The target is BUsg_359, a RutC family protein from Buchnera aphidicola subsp. Schizaphis graminum. Its site consists of helices bearing both hydrophobic and charged side chains, bordered by a largely polar loop.

Target sequence: MNVIVNTENAPKPIGPYSQAIKNENFLIISGQIPIDVKSGKIPNNISEQTYIVLKNIKSIIIASKYTIQDIIKITVFTTNLEKIHIINEIYEKFFIDNKSSFPTRSCIEVQKLPKNVKIEMEAMAFKK

Starting antibody Fv: VH: QITLKESGPTLVKPTQTLTLTCSFSGFPLRTGLMDVGWIRQPPGKALEWLALIFLDDDKRHTTSLKTRLTISKDTSKNQVVLTMTNMDPVDTATYYCARGLSHYGAFNDEDYIWGQGTTVTVSS VL: ELVLTQPPSVSAAPGQKVTISCSGSSSNFANLPVSWYQQLPGTAPKLLIYDDNKRPSGIPDRFSGSKSGTSATLGITGLQTGDEADYYCGTYDTDSNEVVFGGGTELTVL

Predicted complex (target, then binder):
């Protein structure tokens, strides 16, 4: 049975989707954009945006009673793949700081993202 | 754990340019330049923020001193540099570099780090 | 532009409780995370509270933070003479893109 996850520690959906769904051992997290939950703002630079996206994913992981170590796949969407080195530095720090190995990953350049953001990430987690 | 250390001249003459360096050391250092800023504190007075630089080289400067301040980084040396032109005796202060000022550069409490500060006196 | 206002000084006897306020001049402050710093005489500021109410590792639980509307509060219970210091609140103002500190509060333990 699908269990809808909805936490106030991550942005409310801005469209017709759930923040995440749990089904048995899987947790699927909708694409997170860099909306700061406290301020409601989106910062202009890609380093702040990458940080916020990862923080939003973490909030949903915690609310779902999963851990960062349970993440098995991340898909990164960016409007500027030339900045992948900035994204990777923040991304690497995130997983290391959370005592996690790196999940599988796809990284794709796209023409446009919701709210004109520079980065969006979705995640899938699994635990037995 | 990452540590920050300020370095530069302790005495500067009026009208000269001050250059201060913030050096990062310790483990892990892989993203030690997430956001780094400079704060000063004149003797007996409050903290005053000066400038901030992000990993993607985006910058912020306090409005009142924007024309006098330059902030830059050298990731190969693990350094952030502040330059302040046209120094005046009122600029006498202890200068600190710090990380985590924007809160966006910090995932946990260990990312909020201040240097010990360096005192700069501006006098002829 | 955001201004953070703190009382210039507070005092209380050892063992008592004190609170230090930090009032923001704009409504946006209600949405901004607040940090608190302790500055002992002759030393650099030290993080005491982050993200409004979270304590870093090594900070005793007699230090607490809270925030309601545009007012943040640092609470200190079981006051000790070693708590005599200046205390600053700080945040990053997303409207002006500036780091902002309060004017500081001098705590005296009688």
């Amino acid at each position: 049975m699908n269990v809808i996850v909805n936490t106030e520690n991550a942005p409310k959906p801005i469209g017709p989707y759930s923040q995440a769904i749990k089904n048995e051992n899987f947790l699927i997290i909708s694409g997170q954009i860099p909306i700061d939950v406290k301020s409601g703002k989106i910062p202009n630079n890609i380093s702040e945006q990458t940080y916020i996206v990862l923080k939003n994913i973490k909030s949903i992981i915690i609310a779902s009673k999963y851990t960062i170590q349970d993440i098995i796949k991340i898909t990164v969407f960016t409007t500027n793949l030339e900045k992948i080195h900035i994204i990777n530095e923040i991304y690497e720090k995130f997983f290391i700081d959370n005592k996690s190995s790196f999940p599988t990953r796809s990284c794709i350049e796209v023409q446009k993202l919701p709210k004109n953001v520079k980065i969006e990430m979705e995640a899938m987690a699994f635990k037995k | 754990q990452i540590t920050l250390k300020e370095s530069g001249p302790t005495l500067v003459k009026p009208t000269q340019t001050l250059t201060l360096t913030c050096s990062f050391s310790g483990f892990p250092l892989r993203t030690g330049l997430m956001d780094v800023g400079w704060i000063r504190q004149p003797p007996g007075k409050a903290l005053e923020w000066l400038a901030l630089i992000f990993l993607d080289d985006d910058k912020r400067h306090t409005t009142s001193l924007k024309t006098r301040l330059t902030i830059s980084k050298d990731t190969s040396k693990n350094q952030v540099v502040l330059t302040m032109t046209n120094m005046d005796p009122v600029d006498t202060a202890t200068y600190y570099c710090a990380r985590g000022l924007s809160h966006y550069g910090a995932f946990n409490d260990e990312d909020y780090i201040w240097g010990q500060g360096t005192t700069v006196t501006v006098s002829s | 532009e955001l201004v953070l206002t703190q009382p210039p000084s507070v005092s209380a006897a050892p063992g008592q409780k004190v609170t230090i306020s930090c009032s923001g001049s704009s409504s946006n402050f209600a949405n901004l995370p607040v940090s608190w710093y302790q500055q002992l005489p002759g030393t650099a500021p030290k993080l005491l509270i982050y993200d409004d109410n979270k304590r870093p590792s090594g900070i005793p639980d007699r230090f607490s933070g809270s925030k309601s509307g545009t007012s943040a509060t640092l609470g200190i219970t079981g006051l000790q003479t070693g708590d005599e210091a200046d205390y600053y609140c700080g945040t990053y103002d997303t409207d002006s893109n500036e780091v902002v500190f309060g004017g500081g509060t001098e705590l005296t333990v009688l």

All structures and outcomes here are computed predictions, not measurements, and real binding may differ. Numbering is sequential along each chain. Antibody residues are marked VH or VL, and unmarked residues belong to the target.

## Trial 1: VH Y104V

VH Y104V, in CDR-H3, is predicted to be helpful. The tyrosine hydrogen-bonds to D36 and lies against E48, Y51 and I52, whereas the smaller valine touches S47 and E48. Elsewhere, VH R99 is no longer close to the like charge of K93. That relief may contribute, but the contacts do not clearly explain the gain. The edit is carried forward.

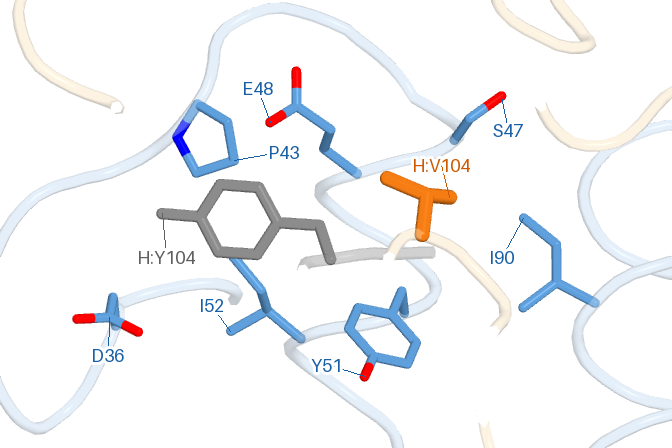
VH Y104V near target D36, S47, E48, Y51 and I52, with the old side chain gray, the new one orange and target residues blue. Only one of the repeated predictions is pictured each time, with dashes for its possible hydrogen bonds; the text counts only contacts that most of the models share.

## Trial 2: VL N31G

VL N31G, in CDR-L1, has a neutral predicted effect. The asparagine rests against K38 and S39 in the target loop, which glycine only grazes. The side chain therefore seems to contribute little, and the best design so far is unchanged.

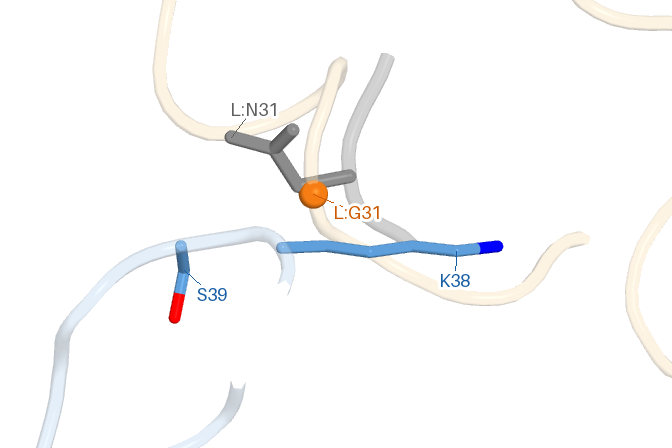
VL N31G beside target K38 and S39.

## Trial 3: VH R99Y/D111Y

VH R99Y/D111Y, in CDR-H3, is predicted to destabilize the complex greatly. Beforehand, VH R99 only brushes K93, while VH D111 forms a salt bridge with it, despite the nearby negative charge of D97. The tyrosines cannot be placed reliably. Losing the salt bridge is a plausible cause, as is the added bulk, but neither edit is isolated. Both are dropped.

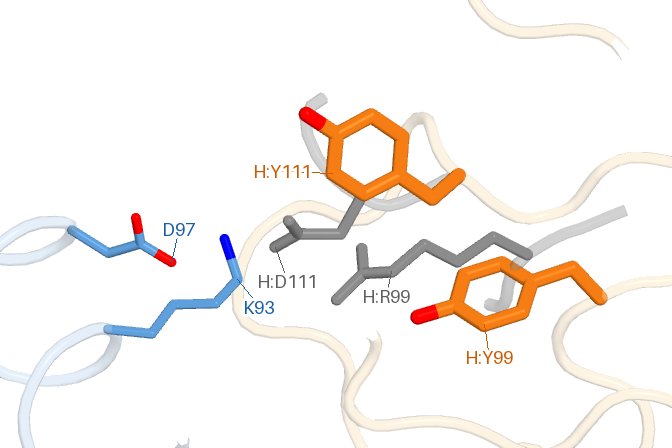
VH R99Y/D111Y with target K93 and D97.

## Trial 4: VH G32S

VH G32S is predicted to be harmless but brings no gain. Neither residue makes lasting contact with the target from this CDR-H1 position. Nearby, VH R30 gains a salt bridge to E89 while VH M34 loses touch with it. The glycine stays.

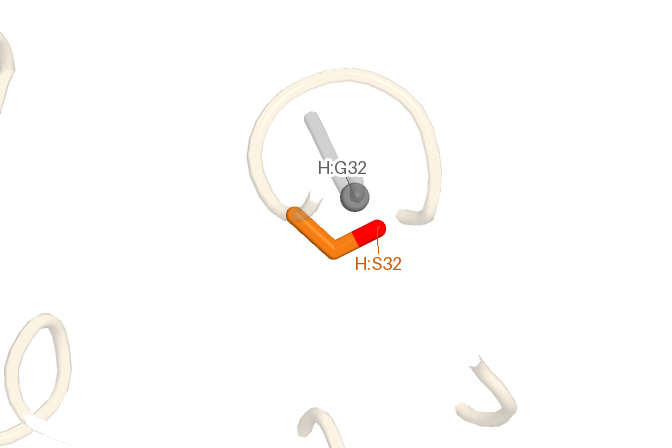
VH G32S, with no target residue close enough to be drawn.

## Trial 5: VL N28L

VL N28L, in CDR-L1, is expected to hurt. The asparagine lightly touches S39 and K41, and leucine keeps only the faint contact with S39. Across the interface, VH R30 loses its salt bridge to E92, and VH T31 trades K93 for E89 and E92. A hydrophobic side chain may suit this polar edge poorly, though the cost could be indirect. The edit is discarded.

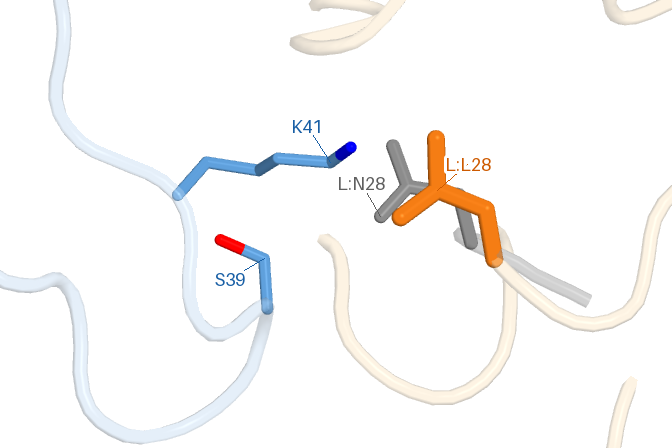
VL N28L near target S39 and K41.

## Trial 6: VH G105T/VL N31G

With VH G105T/VL N31G, the antibody is more likely to bind, by the model. Where VH G105 hardly reaches Y51, threonine settles against it, although the backbone hydrogen bonds from VH H103 and VH A106 to Y51 are lost. VL G31 gives up the asparagine's contacts and forms a backbone-to-backbone hydrogen bond with S39.

Because VL N31G alone is neutral in trial 2, the gain appears to need the threonine, either by itself or together with the glycine. Both edits are kept.

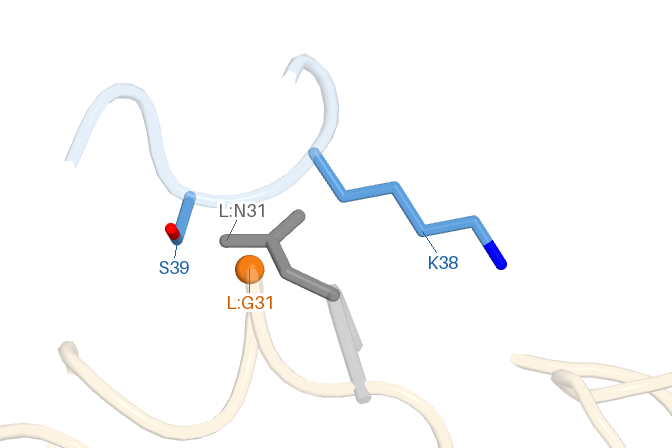
VL N31G, one edit of the pair, beside target K38 and S39.

## Trial 7: VH F107V

The predicted effect of VH F107V is strongly negative. This CDR-H3 phenylalanine sits among Y51, L54, K55, I90, K93 and F94, where rings, aliphatic groups and lysine stems offer a broad nonpolar surface. Valine reaches only Y51. Hydrophobicity without the ring's reach seems insufficient, and the phenylalanine stays.

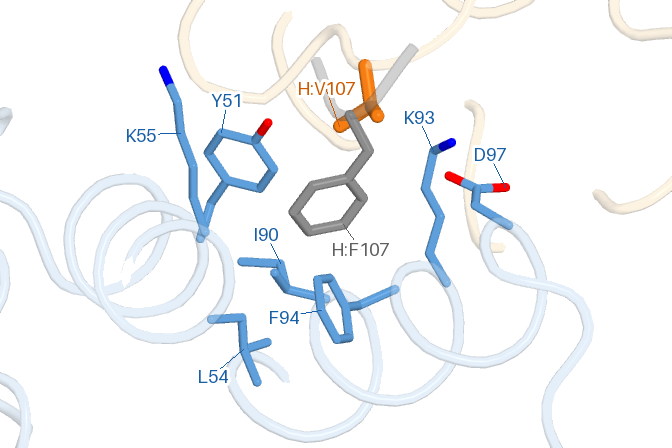
VH F107V among target Y51, L54, K55, I90, K93 and F94.

## Trial 8: VH V104Y/T105G

VH V104Y/T105G, which restores the starting CDR-H3, makes binding far less likely, by the model. Valine touches E48 and I52 and hydrogen-bonds through its backbone to K55. Tyrosine exchanges that bond for one to D36 and also reaches P43 and Y51, while glycine loses the threonine's hold on Y51.

The backbone hydrogen bonds to Y51 return, but in CDR-H2, VH L55 loses I86 and VH D56 loses I46. The pair thus seems to affect how a neighbouring loop sits. It is not kept.

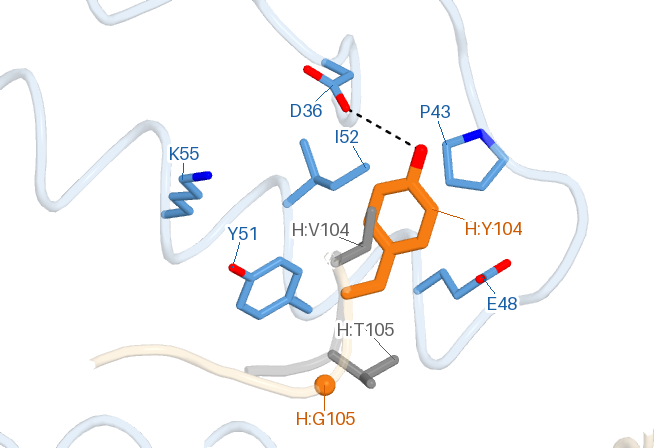
VH V104Y/T105G with target D36, P43, E48, Y51, I52 and K55.

## Trial 9: VH V104Y

On its own, VH V104Y is predicted to be harmless, with no advantage. Tyrosine again exchanges the backbone bond to K55 for a hydrogen bond to D36, and it adds contact with P43. This design differs from that of trial 8 only in retaining VH T105, which points to removal of the threonine as the cause of that large loss. Valine remains in place.

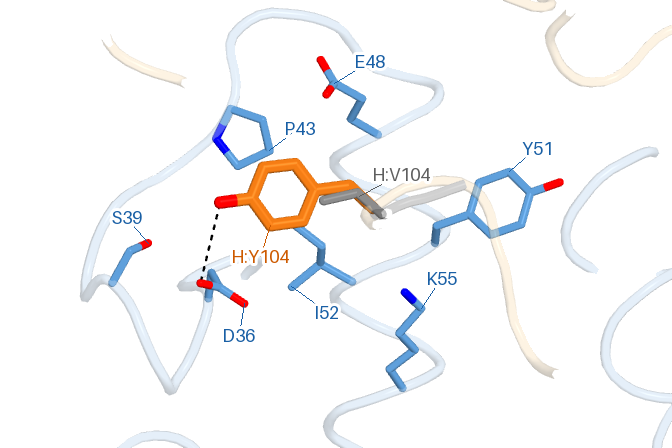
VH V104Y near target D36, P43, E48, I52 and K55.

## Trial 10: VH F54H/D56Y

VH F54H/D56Y, in CDR-H2, is predicted to be harmful. Histidine retains little of the phenylalanine's contact with E48. The aspartate fits against N45, I46, S47 and I86 and hydrogen-bonds to the I46 backbone, a typical role for a small carboxylate at the start of a helix. Tyrosine bonds to E89 instead, and the antibody shifts on the target. Either edit could be responsible, and both are dropped.

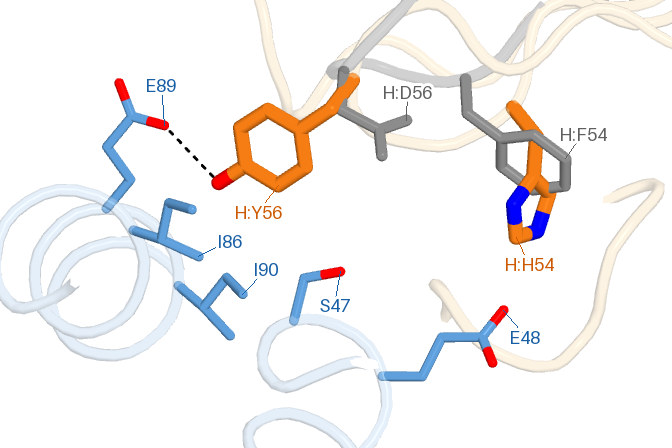
VH F54H/D56Y near target S47, E48, I86 and E89, with the old binder laid onto the new pose.

## Trial 11: VH F54Y/V104A

VH F54Y/V104A is expected neither to help nor to hurt. Tyrosine preserves the ring's contact with E48, hydrogen-bonds to it and reaches N45. Alanine keeps the valine's contacts with E48 and I52 and its backbone bond to K55. Both edits may be tolerated, or their effects may cancel. The best design so far stands.

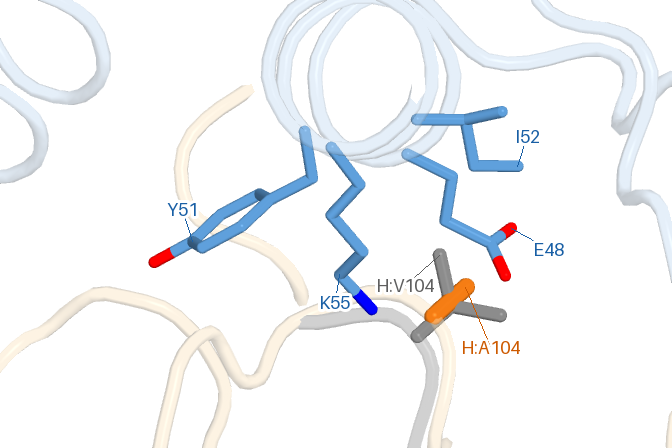
VH V104A with target E48, Y51, I52 and K55.

## Trial 12: VH F107N

VH F107N is predicted to be very harmful. Asparagine hydrogen-bonds to Y51 and D97 but loses the ring's contacts with L54, K55, I90, K93 and F94. Together with trial 7, this suggests that the patch needs a large nonpolar group, for which new polar bonds are a poor substitute. The edit is discarded.

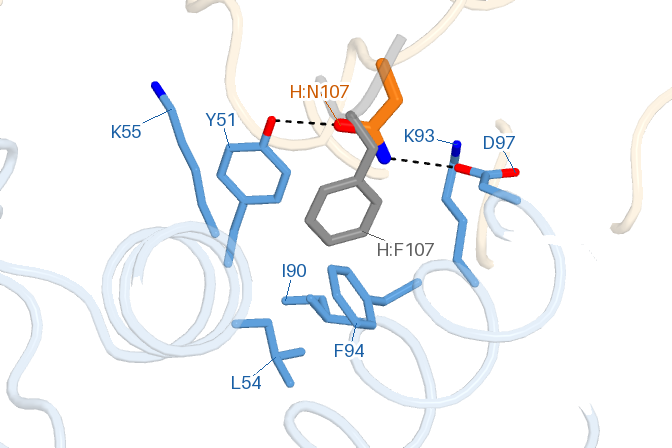
VH F107N among target Y51, L54, I90, K93, F94 and D97.

## Trial 13: VH V104F

VH V104F is predicted to stabilize the complex slightly. Phenylalanine keeps the contacts with E48 and I52 and extends to D36 and P43, giving up the backbone bond to K55. VH S102 also gains a hydrogen bond to E48. The extra surface may help, but tyrosine covers the same residues in trial 9 without benefit, so the contacts do not fully explain this small gain. The edit is carried forward.

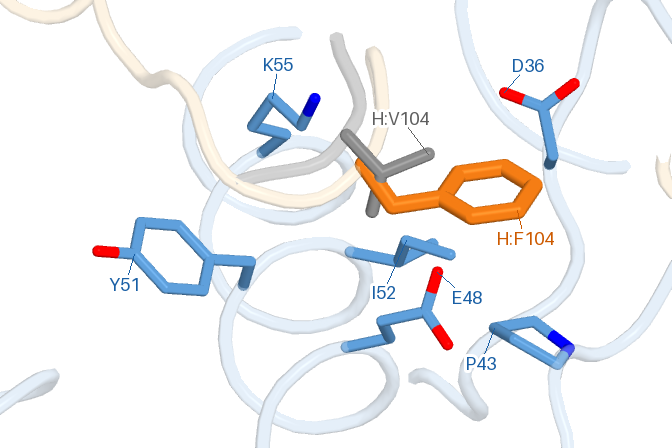
VH V104F near target D36, P43, E48, I52 and K55.

## Trial 14: VH F104Y/VL T94Q

VH F104Y/VL T94Q leaves predicted binding about the same. Tyrosine keeps the phenylalanine's contacts, and glutamine, in CDR-L3, lies against K41 as threonine does. Each adds a hydrogen bond to S39, but the bonds from VH D58 to N45 and from VL N28 to K41 disappear, perhaps offsetting the additions. Neither edit is kept.

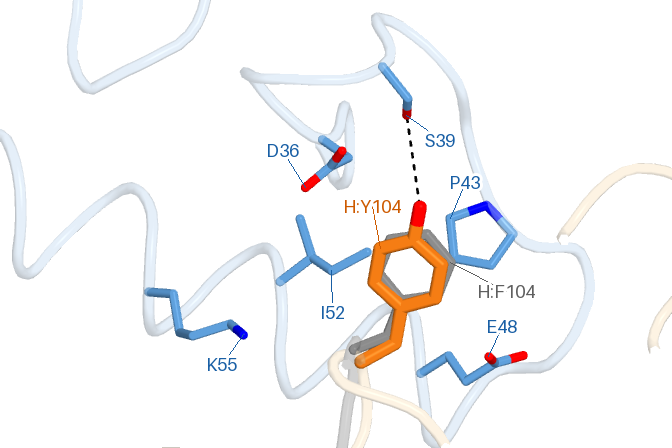
VH F104Y with target D36, S39, P43, E48 and I52.

## The final design

The best design overall comes from trial 13 and carries VH Y104F/G105T and VL N31G. By the model, it is far more likely to bind than the starting antibody, and its interface is predicted with confidence.

Final sequences: VH: QITLKESGPTLVKPTQTLTLTCSFSGFPLRTGLMDVGWIRQPPGKALEWLALIFLDDDKRHTTSLKTRLTISKDTSKNQVVLTMTNMDPVDTATYYCARGLSHFTAFNDEDYIWGQGTTVTVSS VL: ELVLTQPPSVSAAPGQKVTISCSGSSSNFAGLPVSWYQQLPGTAPKLLIYDDNKRPSGIPDRFSGSKSGTSATLGITGLQTGDEADYYCGTYDTDSNEVVFGGGTELTVL

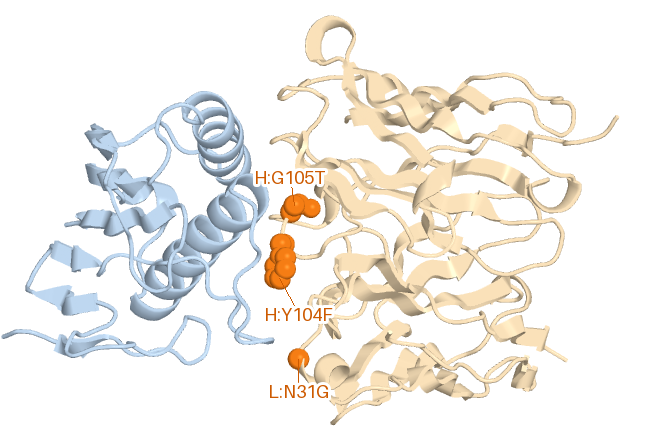
The final complex, with the target pale blue, the binder pale orange and side chains that differ from the start as orange spheres.

## What this target wants from a binder

The predictions favor a CDR-H3 that covers the nonpolar face of the helices, with a large aromatic ring at VH 107 spanning Y51, L54, I90 and F94, and threonine at VH 105 against Y51. With that threonine present, VH 104 accepts varied sizes, and phenylalanine has a slight edge.

Around this core, the favored design keeps an aromatic residue at VH 54 beside E48, a small hydrogen-bond acceptor at VH 56 for the I46 backbone, and a carboxylate at VH 111 facing K93, although the evidence for each comes from paired edits. Glycine at VL 31 meets the S39 backbone. The modelled salt bridges from VH R60 to E48, VL D51 and VL D52 to K38, and VL D95 to K41 appear in both starting and final designs but are untested.

The predictions argue against shrinking VH F107, returning VH T105 to glycine, placing leucine at VL 28, or making the paired edits VH R99Y/D111Y and VH F54H/D56Y. Added hydrogen bonds at the rim bring no reliable predicted gain, so preserving the nonpolar core comes first.